The target is YtiA, an uncharacterized protein from Escherichia coli: MKEFLFLFHSTVGVIQTRKALQAAGMTFRVSDIPRDLRGGCGLCIWLTCPPGEEIQWVIPGLTESIYCQQDGVWRCIAHYGVSPR

The starting binder is an antibody Fv: VH: QVQLVQSGAEVKKPGASVKVSCKASGYTFIEYPIEWVRQAPRQGLEWMGEINPGDGKTRLNQKFKDRVTMTRDTSTSTVYMELSSLRSEDTAVYYCARYDVLTGEEYWGQGTLVTVSS VL: DIVMTQTPLSLSVTPGQPASISCRSSQSVVDEFGKTWLYWYLHKPGQPPQLLIYEASKRASGVPDRFSGSGSGTDFTLKISRVEAEDVGVYYCMQGLYAPFTFGGGTKVEIK

The site includes helical residues T11, V12, I15, Q16 and K19, a loop from V58 to L62, and the tail from H79 to R85. VH faces the helix, and both antibody chains meet the loop and tail. Binder residues carry the label VH or VL, and unlabelled residues belong to the target. Numbering is sequential along each chain. All structures and effects on binding are computed, not measured, and may be mistaken. Each mutant is made from, and compared with, the best design so far, called the template.

The first mutant, VH L102N, replaces a CDR-H3 leucine that rests against target I59. The edit is predicted to be neutral and is not kept. The asparagine only grazes Q16, I59 and P60, while VH K57 and VH R59 gain hydrogen bonds that may offset the lost packing.

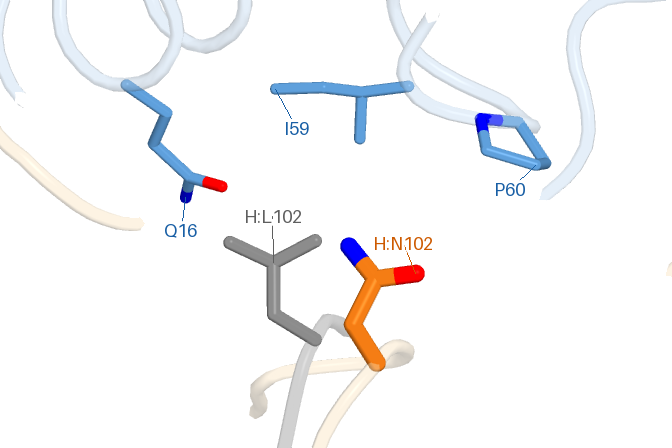
VH L102N is shown with the old side chain gray, the new one orange, and target Q16, I59 and P60 blue. These views use one predicted model apiece and draw its polar contacts as dashes; a bond that most other predictions lack is treated as absent in the text.

VH E31D+P33V alters CDR-H1, where the glutamate touches I15, forms a salt bridge with K19 and makes a backbone hydrogen bond to Q16, and the proline sits on V12. This mutant ranks lower and is dropped. The aspartate keeps I15 and the salt bridge but loses the Q16 bond, the valine scarcely reaches V12, and VH I30 loses its packing against I15. A looser fit along the helix is the likely cost.

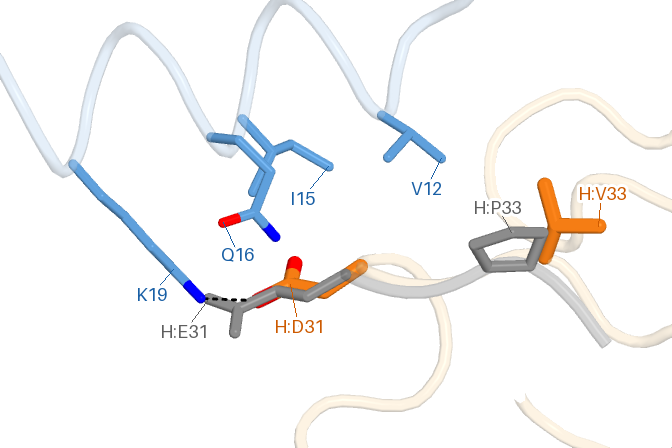
VH E31D+P33V is shown with target V12, I15, Q16 and K19.

VH E106D shortens a CDR-H3 side chain that forms a salt bridge with R85. The ranking is about level, and the template stays. The aspartate hardly reaches R85, suggesting that the other groups around the arginine, including acidic VH E35, can hold it.

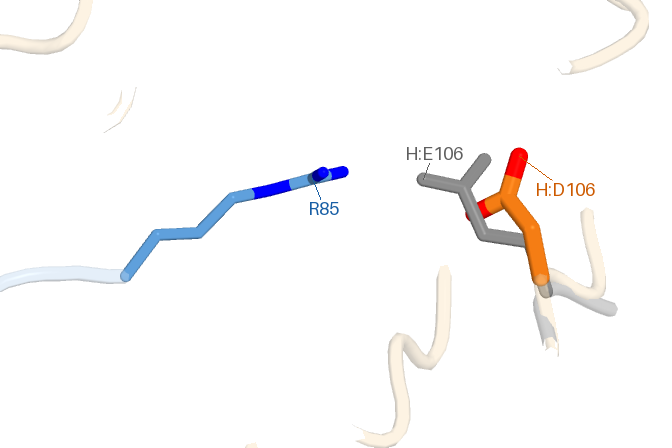
VH E106D is shown beside target R85.

In CDR-L1, VL F33R replaces a ring lying against V58, P60 and Y80. The edit is predicted to be deleterious and is discarded. Arginine still meets V58 and Y80 but loses P60, and VL E32 comes away from Y80. A flexible, charged side chain probably suits this largely nonpolar patch poorly.

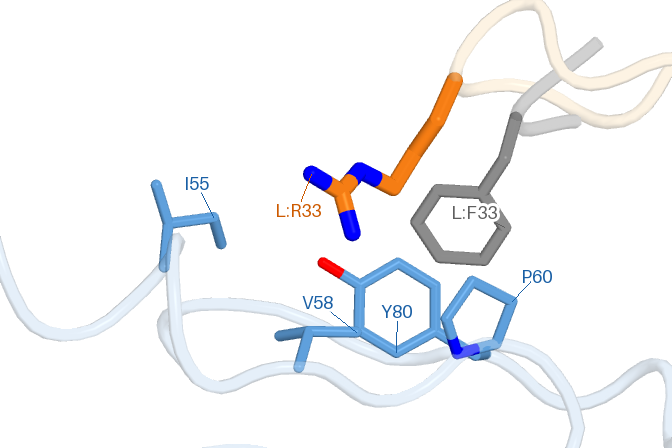
VL F33R is shown with target I55, V58, P60 and Y80.

VH N52D+D55N+V101P spans two loops. In CDR-H2, VH N52 touches V12 and VH D55 hydrogen-bonds to T11; in CDR-H3, VH V101 touches L62. The mutant ranks higher and becomes the template. VH D52 now hydrogen-bonds to both the backbone and side chain of T11, while VH N55 only brushes it. VH P101 keeps L62 and adds V12. The carboxylate may anchor the start of the helix better from its new position, and proline may stiffen its loop, but their contributions cannot be separated.

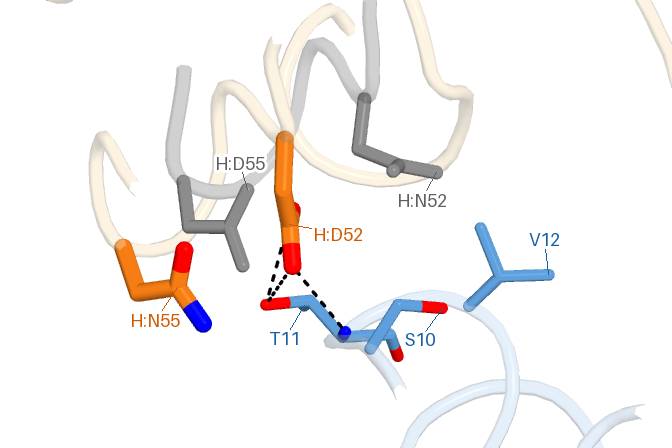
VH N52D+D55N is shown with target S10, T11 and V12.

Next comes VH I30T+E31D. In this template the isoleucine just grazes T11, while the glutamate touches I15 and pairs with K19. The combination is predicted to be tolerated, without advantage, and is not adopted. Threonine stays equally peripheral, and aspartate keeps I15 but loses the salt bridge. New packing of VH Y32 against V12 may compensate.

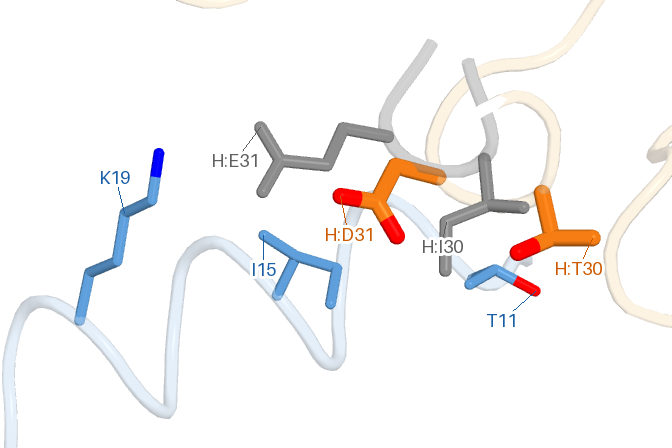
VH I30T+E31D is shown with target T11, I15 and K19.

VH E31D+P33V now returns on the current template, again replacing the glutamate at I15 and K19 and the proline at V12. Here the pair is predicted to be beneficial and is carried forward. The aspartate touches I15 without the salt bridge, and the valine only skims S10 and V12, so the contacts do not explain the gain. Since the same pair ranks lower on the starting design, its effect appears to depend on the intervening CDR-H2 and CDR-H3 edits.

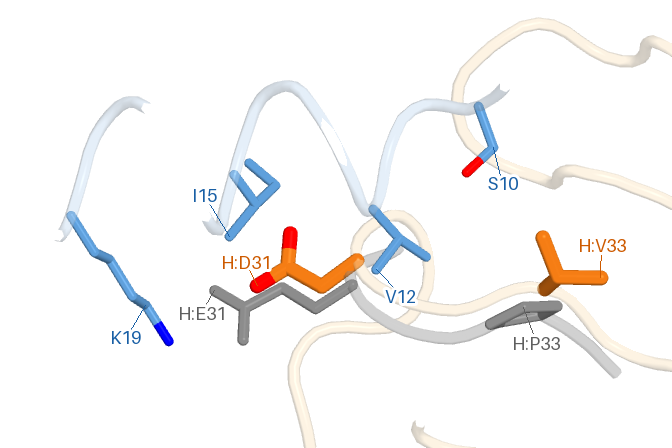
VH E31D+P33V is shown with target S10, V12, I15 and K19.

VH E106D is also repeated, with the glutamate still paired to R85. Again the edit is predicted to be neutral, and it is left out. The aspartate has no stable contact with the target, which strengthens the inference that this salt bridge is dispensable.

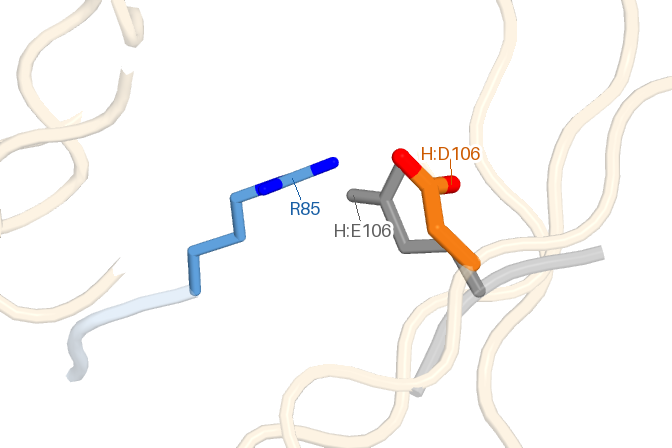
VH E106D is shown with target R85.

VL W37K removes a CDR-L1 tryptophan that lies against G61, P84 and R85. The mutant ranks slightly higher and becomes the template. Lysine retains only P84, and VH R59 and VL L97 lose contacts with the tail, while VL E32 gains packing against Y80. The slimmer side chain may let CDR-L1 settle differently, though the contacts give no clear reason for the small gain.

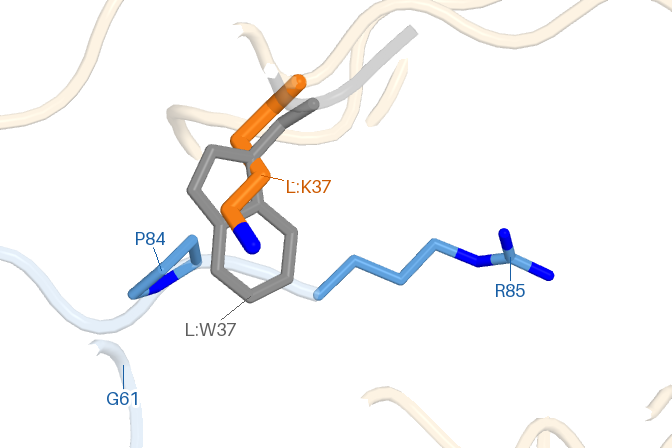
VL W37K is shown with target G61, P84 and R85.

VH D52S + VL E32I replaces the aspartate bonded to T11 and a CDR-L1 glutamate that touches Y80 and hydrogen-bonds to the V82 backbone. The pair is predicted to be severely damaging and is rejected. No reliable binding arrangement emerges, so new contacts cannot be assigned. Serine is shorter than aspartate and the isoleucine side chain cannot hydrogen-bond, so either edit could remove a polar anchor.

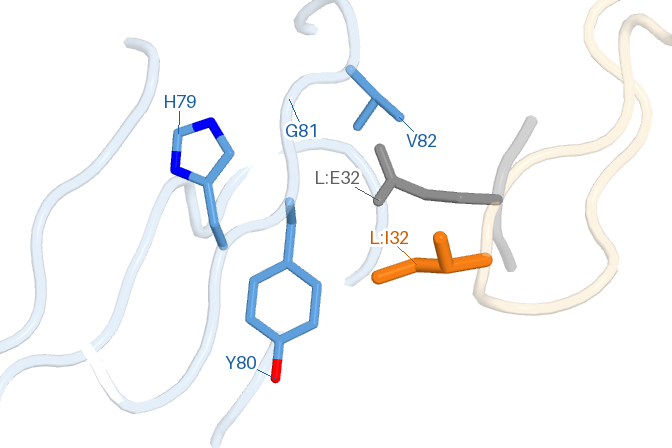
VL E32I is shown with target H79, Y80, G81 and V82.

VL E32S+Y98E changes the same glutamate along with a CDR-L3 tyrosine that rests on V82. This mutant ranks far below the template, which stands. Its placement on the target is uncertain. Shortening the glutamate may break the backbone bond, and a charge beside nonpolar V82 may be costly, but neither edit is tested alone.

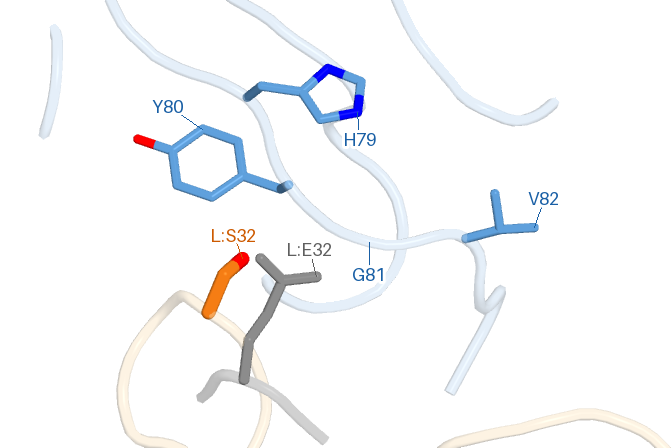
VL E32S is shown with target H79, Y80, G81 and V82.

VH D52S + VL M94Y alters the partner of T11 and a CDR-L3 methionine lying against R85. The combination is predicted to be strongly deleterious and is not kept. Again the modelled complex is unreliable. Its recurrence in two such mutants casts suspicion on VH D52S, although a rigid tyrosine could also crowd R85.

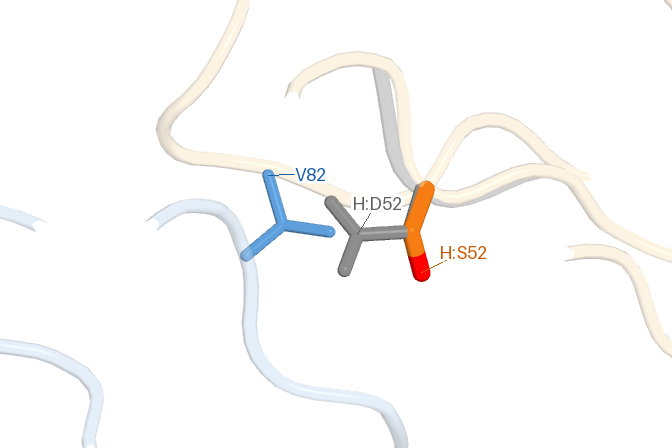
VH D52S is shown with target V82, the old binder being superimposed on the new pose.

VL F33Y adds a hydroxyl to the ring that meets V58, P60 and Y80. The mutant ranks far lower, so phenylalanine stays. Tyrosine preserves that packing and adds a hydrogen bond to the T63 backbone. Elsewhere, VH D52 loses packing against T11, VH L102 shifts from L62 to I59, and other hydrogen bonds form. Accommodating the polar group may disturb the wider interface, but the contacts do not account for so large a drop.

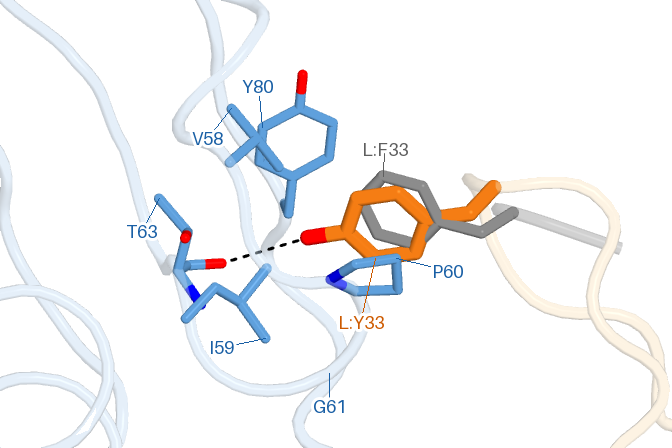
VL F33Y is shown with target V58, P60, T63 and Y80.

VL F33K puts lysine in place of the same ring on V58, P60 and Y80. The edit is predicted to be highly damaging and is set aside. No dependable model of the complex results. Together with arginine and tyrosine, lysine suggests that this patch prefers a wholly nonpolar side chain.

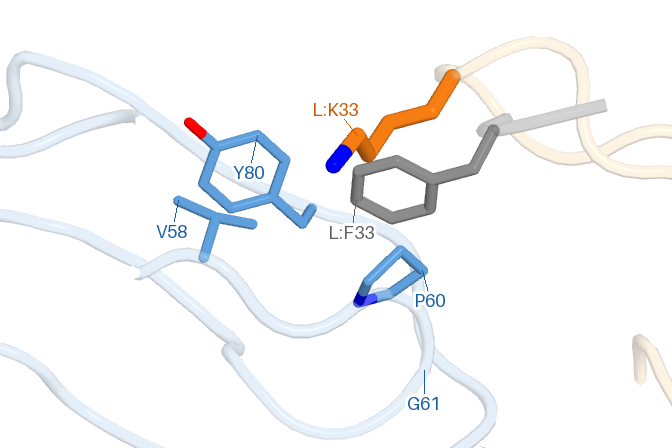
VL F33K is shown with target V58, P60, G61 and Y80.

VH D31A + VL Y98F removes a carboxylate that pairs with K19 in the current template, and the hydroxyl of the tyrosine on V82. The mutant ranks far lower and is discarded. Its position on the target is too uncertain to read contacts from. Loss of the charge near K19 is a plausible cause, but the hydroxyl may matter too.

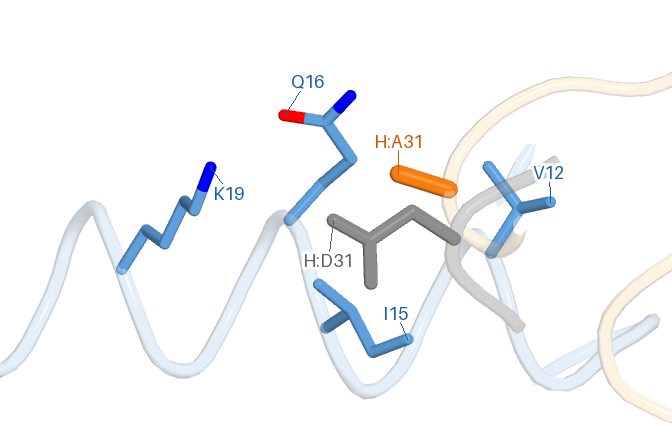
VH D31A is shown with target V12, I15, Q16 and K19.

The best design carries VH E31D+P33V+N52D+D55N+V101P and VL W37K. It ranks far above the starting design, and its interface is predicted with confidence.

Its sequence is: VH: QVQLVQSGAEVKKPGASVKVSCKASGYTFIDYVIEWVRQAPRQGLEWMGEIDPGNGKTRLNQKFKDRVTMTRDTSTSTVYMELSSLRSEDTAVYYCARYDPLTGEEYWGQGTLVTVSS VL: DIVMTQTPLSLSVTPGQPASISCRSSQSVVDEFGKTKLYWYLHKPGQPPQLLIYEASKRASGVPDRFSGSGSGTDFTLKISRVEAEDVGVYYCMQGLYAPFTFGGGTKVEIK

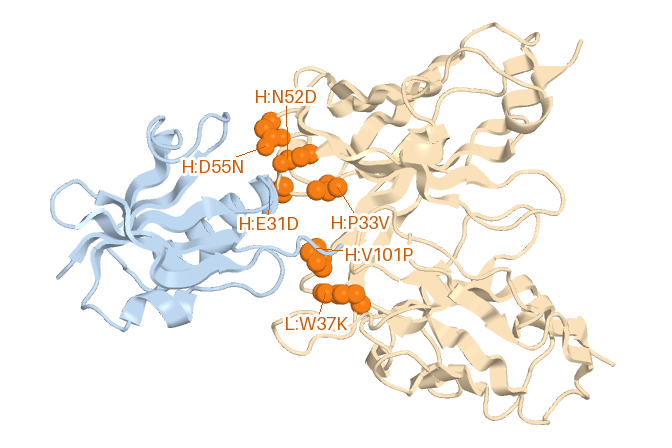
The whole final complex is shown with the target pale blue, the binder pale orange, and side chains that differ from the start as orange spheres.

Against YtiA, the predictions favor a binder that holds the helix, loop and tail together. At the helix, they favor aspartates at VH 52, hydrogen-bonded to T11, and at VH 31, near K19, accompanied by VH V33, VH N55 and VH P101. These residues are supported only in combination. The clearest single preference is phenylalanine at VL 33, against V58, P60 and Y80. Along the tail, the favored design keeps the VL E32 carboxylate and the VL Y98 ring at V82. It encloses R85 with acidic VH E35, hydrogen bonds from VL Y41 and the VL G96 backbone, and packing from VH Y99, VL Y39, VL M94 and VL F101.

There is predicted latitude for asparagine at VH 102 and aspartate at VH 106, and a slight preference for lysine over tryptophan at VL 37. The predictions disfavor a positive charge or an added hydroxyl at VL 33, and combinations that remove the acidic side chain at VH 31, VH 52 or VL 32.